# Fitting a nanobody to a TorD/DmsD family chaperone

This site poses a problem of mixed chemistry. Its largely helical surface places leucine, valine and phenylalanine side chains among several glutamates, so a binder has to cover nonpolar patches while giving nearby charges a partner or access to water. The target is a TorD/DmsD family molecular chaperone from Adlercreutzia equolifaciens, and the binder is a 121-residue nanobody (VHH).

Target sequence: MEDSKKTASCPSDVEAQVAELEQAHVMMSLVGFALSAEPEEQLVKSLVGEDLWHELPYGGARRECVWGADRLNRWQLKARINSPADETTCLREEWFRSLAGPTVPLAPPWESVYREAGNRLFTDSTREVRAAFRAHGLEFEKKNREPDDHIGLMLSFLAVLAGREAEAVEAGDEETARSLQKDQADFIDNHVLTFVDEWAAAMAEKSDSDFYAGMALLACGLVKERRAQLEEELSDSEDAGATSGADGECCKEAVSCAC

Starting nanobody: EVQLVESGGGLVQAGGSLRLSCAASGRTDSTVIVGWFRQAPGKERTFVARIFILGGDTYYADSVKGRFTISRDNAKNTVYLQMNSLKPEDTAIYYCAARPLSQLKGAYDYWGQGTQVTVSS

Predicted complex (target, then binder):
């Protein structure tokens, strides 16, 4: 039998890439929504009923994702004992206390809060995030007039861009795919990795919520996995053309979430 | 388990329009992606469109972009494919498929039985 092949066109390479982008999209959308929206019974029913946390569809080898999944497994076991309505009430109280609150949340989810010391202004990072959303035609619905630099909205933004990247890859539109890859990597480097470790550590240390501590750890790991995936995608593209003198390559390893 | 039933197929002239429906029943609260696929006679099944239920984001094959629209209704258990400016090459059996959250690795696991769309010239 002959082998393999390096068949020129490789639809299976495109299919695999698209599948991984779909997995990234779904996971970042799920976590982004769980962090940015007040919990509702429908979400609780979905997450209590799924056997998701034993094997994540994306990012599962990342240390922070393993820790997040462990906390979410603990949450799920406890939540299955409660009615969905009672569990939703518990999660709403935890969400308000940890992330939203009418008072200062235990782990404020805005980049600007973590960038205050020694930097120019929170408003600069908030404006930059809003500009990035608008450059892609995006504006996210928010319960209040909160700043756009919320980690949940940032994950939702990255999820949309991953989905648009999958669409470009399916179309063979290499220029659009590369542009989207660069925009995702730049956004992660400039606006997420700047604070996500500190935010996730604050959540895991200060919140008694297995759900929200789990989601914060998962957010941290998913972003790091996505950034590593983008690094491979961008390197593969450059191999075709050039050397590169200007690779601002990551150092040896992405910064780990210290949670 | 999720059960999917397509409807709305039929015969239509080139340039016409048709709307397909995919009604989902069973354990639909874990479904995160619904997609439409089509299979022309003698050919492999190919992707047409998909919708991500949580955020409502939609994506399309190039061959249908601008002509087809995937959406869902307020009841959340039915996904539609609005097909405008139909061409003879759109003739196929159209299938809807679903991925629950736990099934994101690999192929779609839940499929409808299909509905025939025939576009006459």
């Amino acid at each position: 039998m002959e082998d393999s092949k390096k068949t020129a066109s490789c639809p299976s390479d495109v299919e695999a890439q698209v599948a991984e982008l779909e997995q990234a999209h779904v996971m970042m959308s799920l976590v982004g929504f769980a962090l940015s929206a007040e919990p509702e019974e429908q979400l609780v029913k979905s997450l209590v009923g799924e056997d998701l946390w034993h094997e994540l569809p994306y990012g599962g080898a990342r240390r922070e994702c393993v820790w997040g999944a462990d906390r979410l497994n603990r949450w799920q076991l406890k939540a299955r004992i409660n009615s969905p309505a009672d569990e939703t009430t518990c999660l709403r109280e935890e969400w308000f206390r940890s992330l939203a609150g009418p008072t200062v949340p235990l782990a404020p989810p805005w980049e600007s809060v973590y960038r205050e010391a020694g930097n120019r202004l929170f408003t600069d990072s908030t404006r930059e995030v809003r500009a990035a959303f608008r450059a892609h035609g995006l504006e996210f619905e928010k319960k209040n007039r909160e700043p756009d630099d919320h980690i949940g909205l940032m994950l939702s933004f990255l999820a949309v861009l991953a989905g648009r990247e999958a669409e470009a890859v399916e179309a063979g539109d290499e220029e659009t795919a590369r542009s989207l890859q660069k925009d995702q990597a730049d956004f992660i480097d400039n606006h997420v990795l700047t604070f996500v470790d500190e935010w996730a550590a604050a959540m895991a240390e200060k919140s008694d919520s297995d759900f929200y501590a789990g989601m914060a750890l998962l957010a941290c790991g998913l972003v790091k996995e996505r950034r590593a995936q983008l690094e491979e995608e961008l390197s593969d593209s450059e191999d075709a053309g050039a050397t590169s003198g200007a690779d601002g390559e990551c150092c040896k390893e992405a910064v780990s979430c210290a949670c | 388990e999720v059960q999917l039933v397509e409807s709305g197929g039929g015969l239509v002239q080139a340039g016409g329009s048709l709307r397909l429906s995919c009604a989902a029943s069973g354990r639909t609260d874990s479904t995160v992606i619904v997609g439409w696929f089509r299979q022309a006679p003698g050919k492999e099944r190919t992707f047409v469109a998909r919708i991500f239920i949580l955020g409502g984001d939609t994506y399309y094959a190039d061959s249908v972009k601008g002509r087809f629209t995937i959406s869902r209704d307020n009841a959340k258990n039915t996904v539609y494919l609005q097909m405008n400016s139909l061409k003879p090459e759109d003739t196929a059996i159209y299938y809807c498929a679903a991925r629950p959250l736990s099934q994101l690795k690999g192929a779609y696991d839940y499929w409808g039985q299909g509905t025939q769309v025939t576009v006459s010239s």

All structures and binding effects here are computed, not measured, and may be mistaken. Residues are numbered sequentially along each chain, not by an antibody scheme. Each variant mutates the reference, meaning the best design so far, and is compared with it.

## p.Ile53Trp and p.Gly55Tyr

Against the starting design, this pair is predicted to bind far worse. Neither Ile53 nor Gly55, both in the binder's CDR2, has a steady target contact, and the variant cannot be placed with confidence. Lost contacts therefore offer no explanation, though two large rings might crowd the loop or alter its shape.

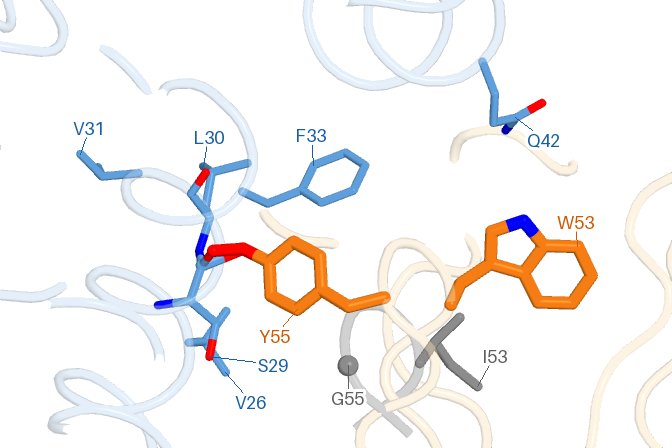
The p.Ile53Trp and p.Gly55Tyr sites near target Val26, Ser29, Leu30 and Phe33, with old side chains in gray, new ones in orange and target residues in blue. Throughout, dashed lines are the polar contacts of just the one model drawn; the discussion ignores those that don't recur across predictions.

## p.Asp57Ile and p.Leu101Tyr

The computed verdict on this variant is detrimental. In the reference, CDR2 Asp57 hydrogen-bonds to and rests against target His25, while CDR3 Leu101 lies against target Leu30, Glu50 and Leu52. Isoleucine cannot make that side-chain hydrogen bond, and tyrosine may be too bulky for the leucine's place. No reliable pose emerges, and either mutation could be responsible.

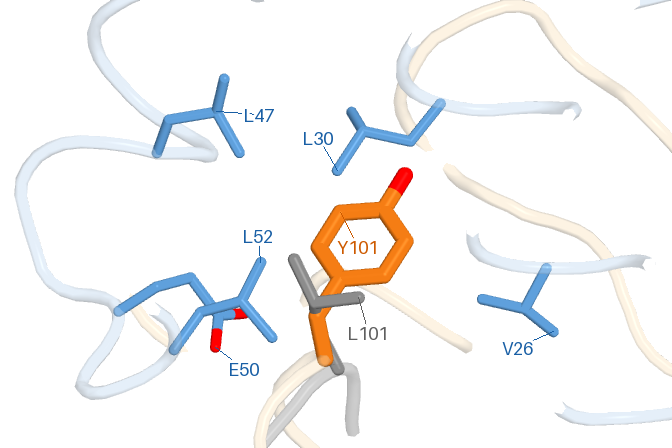
The p.Leu101Tyr site with target Leu30, Glu50 and Leu52.

## p.Leu101Thr

The bottom line on p.Leu101Thr is much poorer predicted binding. The binding geometry becomes uncertain, but this time the effect belongs to one position. Threonine is shorter and more polar than leucine, and probably cannot provide the same nonpolar cover for target Leu30 and Leu52.

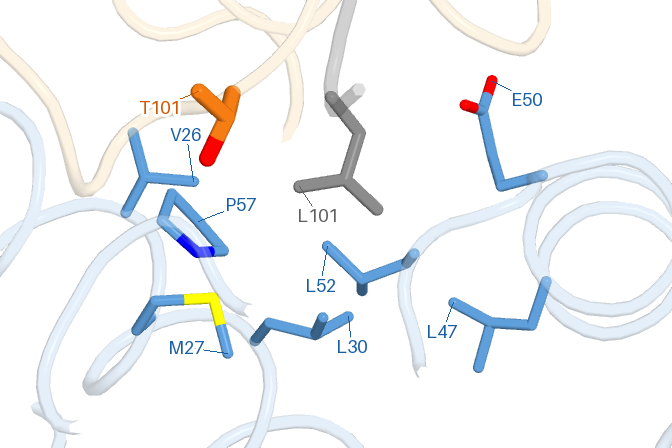
The p.Leu101Thr mutation overlaid on the reference pose, with target Leu30, Glu50 and Leu52.

## p.Leu104Tyr

Predicted affinity after p.Leu104Tyr is reduced. CDR3 Leu104 sits against target Val26 and Pro57 and makes a backbone hydrogen bond to target Gln23. Tyrosine keeps the backbone groups, yet yields no dependable pose, which suggests that a long, flat ring suits this spot less well than leucine.

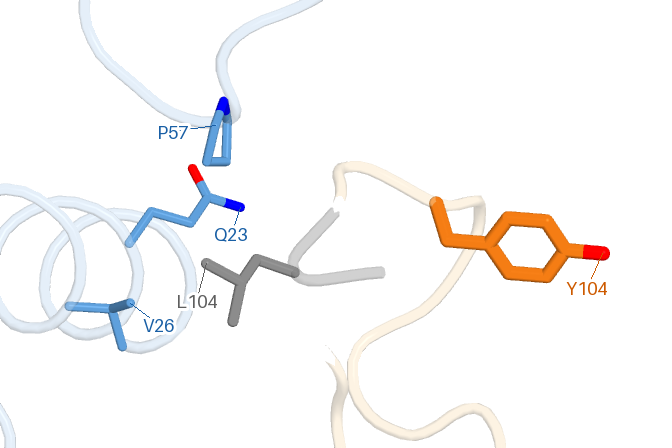
The p.Leu104Tyr mutation overlaid on the reference pose, with target Gln23, Val26 and Pro57.

## p.Asp57Tyr

With p.Asp57Tyr, the modelled association deteriorates. The binder gives up the aspartate that hydrogen-bonds to target His25, and its placement is left unresolved. Taken with the earlier isoleucine variant, this suggests that the histidine is better served by a small, charged acceptor than by a larger neutral side chain.

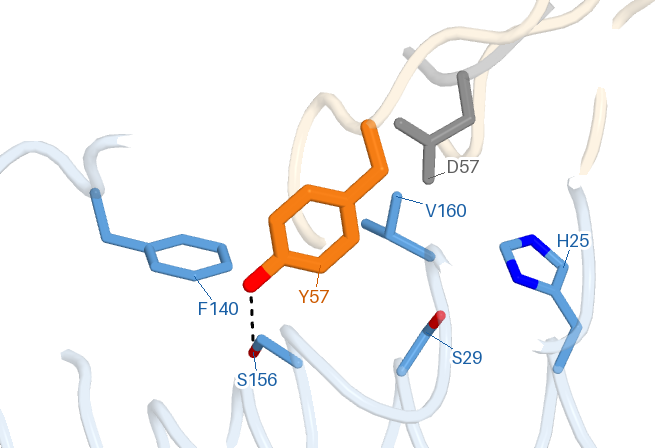
The p.Asp57Tyr site with target His25, Ser29, Ser156 and Val160.

## p.Leu54Asp and p.Leu104Arg

Together, these mutations are predicted to be highly detrimental to binding. CDR2 Leu54 normally covers target Ser29, Leu30 and Phe33, and Leu104 covers target Val26 and Pro57. Burying a charge against either patch would cost hydration with little in return. That is a plausible cause, but the variant has no trustworthy pose and the two effects cannot be separated.

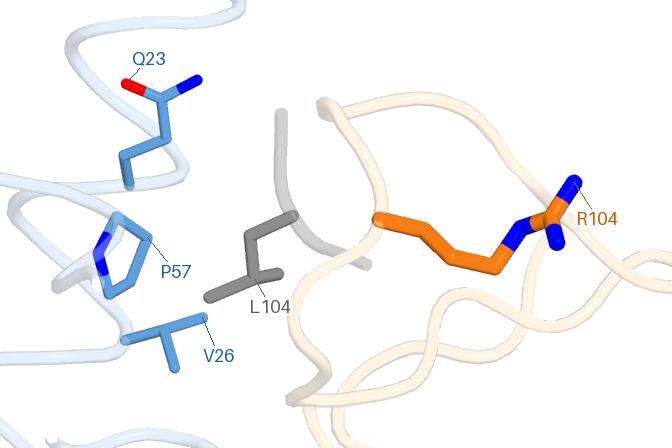
The p.Leu104Arg mutation overlaid on the reference pose, with target Gln23, Val26 and Pro57.

## p.Asp29Phe

Compared with the reference, p.Asp29Phe comes out worse in the prediction. CDR1 Asp29 reaches target Ser46 through a backbone hydrogen bond, which phenylalanine could in principle keep. The variant's pose is uncertain, and the contacts do not explain the loss. An aromatic ring may simply be ill suited to these polar surroundings.

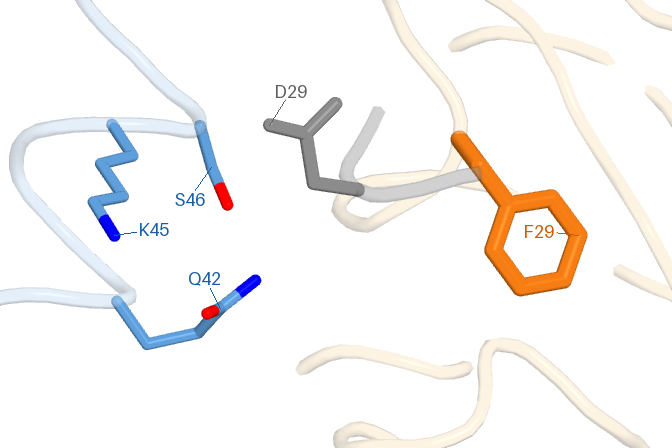
The p.Asp29Phe site with target Gln42, Lys45 and Ser46.

## p.Phe52Tyr and p.Leu104Ile

This pair is judged detrimental to predicted binding. CDR2 Phe52 lies against target Glu22, His25 and Val26, and tyrosine adds a hydroxyl to that ring. Isoleucine moves the branch of residue 104 closer to the backbone, which could spoil its fit against target Val26 and Pro57. Both changes are conservative, but no convincing pose results and neither can be singled out.

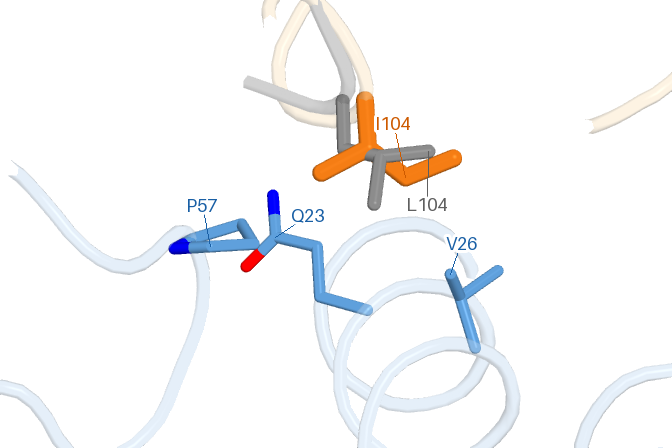
The p.Leu104Ile site with target Gln23, Val26 and Pro57.

## p.Ser30Gln and p.Tyr59Pro

The upshot of these two mutations is poorer expected binding. CDR1 Ser30 only grazes target Ser46 and Glu50, whereas CDR2 Tyr59 spans target His25, Gly163, Arg164 and Glu167. Proline removes that broad ring and constrains the backbone, making it the likelier cause, although it is not tested alone. The variant's orientation on the target is unclear.

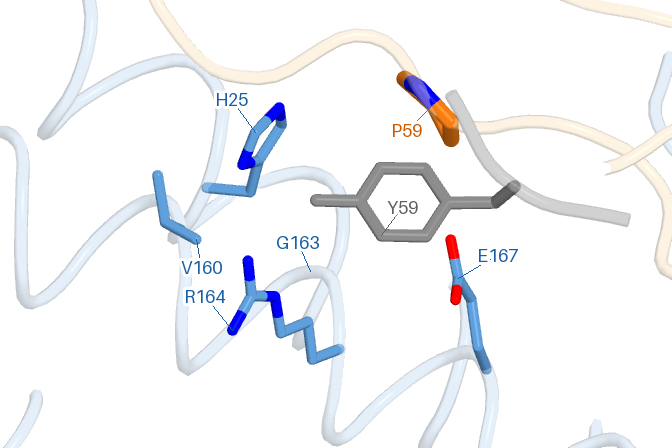
The p.Tyr59Pro site with target His25, Gly163, Arg164 and Glu167.

## p.Pro100Leu

Computed affinity after p.Pro100Leu is greatly improved, and this variant becomes the reference. Neither proline nor leucine at this CDR3 position touches the target steadily, so direct contacts do not explain the gain. Removing proline's backbone constraint may let the loop settle more favorably, or leucine may pack better within the nanobody. Every subsequent variant carries Leu100.

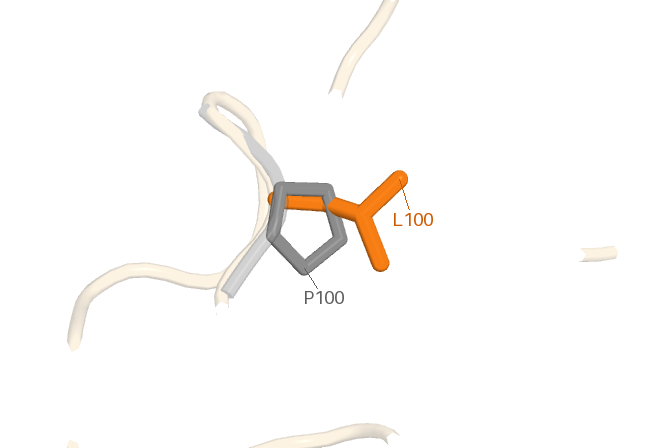
The p.Pro100Leu site, with the earlier binder overlaid on the new pose and no target residue near enough to draw.

## p.Tyr59Asp and p.Leu101Val

With this pair, the predicted association weakens sharply. In the updated reference, Tyr59 keeps its packing and also hydrogen-bonds to target His25 and the backbone of target Val160, while Leu101 meets target Glu50 and Leu52. Aspartate removes the ring and would bring negative charge near target Glu167, and valine has less reach than leucine. Either could account for the result, and no firm pose is available to distinguish them.

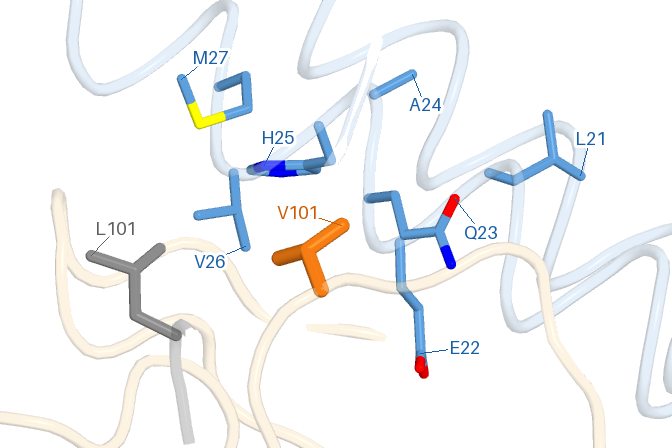
The p.Leu101Val mutation overlaid on the reference pose, with target residues Leu21 through Met27.

## p.Leu101Ala and p.Tyr108Arg

Applied to the reference, these mutations are expected to harm binding severely. The nanobody adopts a different pose, in which residue 101 trades target Glu50 and Leu52 for target Phe33. CDR3 Tyr108 hydrogen-bonds to target Glu22 in the reference, but Arg108 merely brushes target Glu167. The added positive charge thus finds no salt bridge on this acidic surface, and losing the two original contacts may be what displaces the binder.

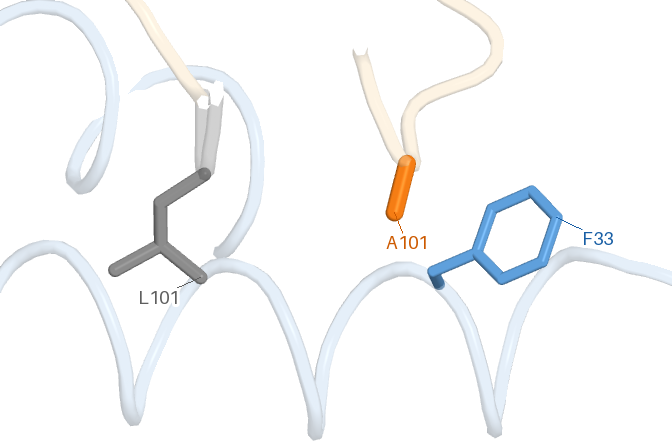
The p.Leu101Ala site with target Phe33, the earlier binder overlaid on the new pose.

## p.Leu101Arg and p.Lys105Leu

Set against the reference, this variant is predicted to be far worse. CDR3 Lys105 has only a glancing contact with target Gln23 at this stage, so it has little direct interaction to lose. Arg101 could in principle pair with target Glu50, but would also bring charge beside target Leu52. No credible pose is found. The outcome fits a preference for leucine at 101 without isolating it.

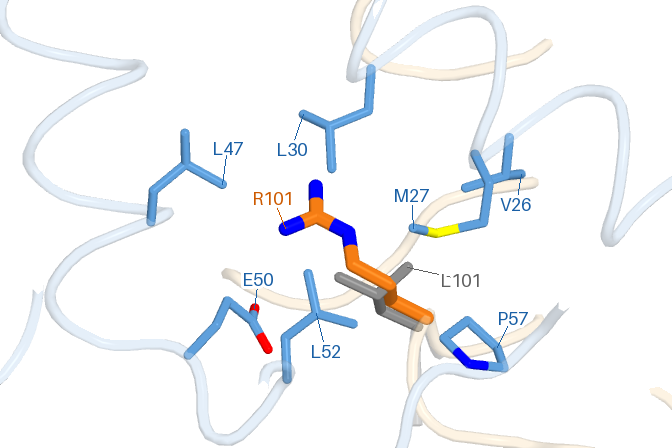
The p.Leu101Arg mutation overlaid on the reference pose, with target Leu30, Glu50 and Leu52.

## p.Phe52Tyr and p.Gly55Leu

The computed verdict on this pair is beneficial, and it becomes the reference. Tyr52 keeps phenylalanine's contacts with target Glu22, His25 and Val26. Leu55 packs against target Ser29 and Ser156, where glycine made no steady contact.

Elsewhere, binder Asp29 regains its backbone hydrogen bond to target Ser46, Leu101 its packing against target Leu30, and Ser102 its hydrogen bond to target Glu50. Binder Asp57 and Tyr59 cease to pack against target His25.

The added leucine surface is a plausible source of the gain, but neither mutation is tested alone. Tyr52 is evidently tolerated here, which casts suspicion on Ile104 in their earlier pairing. Likewise, the earlier Tyr55 came with Trp53, so it never established that position 55 needs glycine.

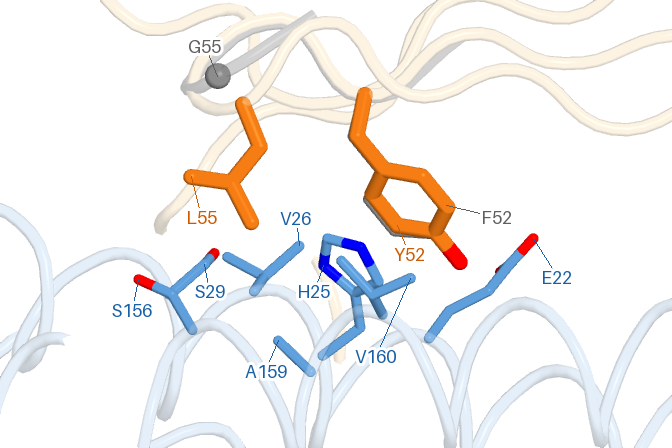
The p.Phe52Tyr and p.Gly55Leu sites with target Glu22, His25, Val26, Ser29 and Ser156.

## The resulting design

The best design carries p.Phe52Tyr, p.Gly55Leu and p.Pro100Leu. It is predicted to bind far better than the starting nanobody, with a confidently modelled interface.

Final nanobody: EVQLVESGGGLVQAGGSLRLSCAASGRTDSTVIVGWFRQAPGKERTFVARIYILLGDTYYADSVKGRFTISRDNAKNTVYLQMNSLKPEDTAIYYCAARLLSQLKGAYDYWGQGTQVTVSS

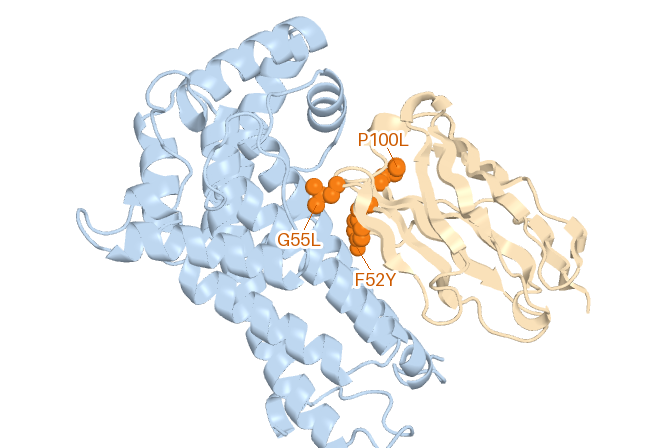
The whole final complex, with the target in pale blue, the binder in pale orange and the mutated side chains as orange spheres.

## What this target wants from a binder

The predictions favor leucines over the target's nonpolar patches: binder Leu54 on Leu30 and Phe33, Leu101 on Leu30 and Leu52, and Leu104 on Val26 and Pro57. The evidence is strongest at 101, where every variant with a replacement fares worse, although only threonine is tested alone. They also favor aromatic rings at binder positions 52 and 59, leucine at 55 alongside Tyr52, and leucine over proline at 100, away from any steady contact.

Polar partners complete the modelled interface. Binder Asp57 hydrogen-bonds to target His25, Ser30 and Ser102 to target Glu50, and the Asp29 backbone to target Ser46. Binder Arg50 forms salt bridges with target Glu22 and Glu170, Arg99 with Glu22, and Lys65 with Glu167, though these three basic residues are never mutated.

The predictions argue against aromatic replacements at 29, 57 and 104, and against shortening Leu101. With less certainty, since the mutations come in pairs, they also discourage removing the ring at 59, placing large rings at both 53 and 55, and putting charges where the interface leucines sit.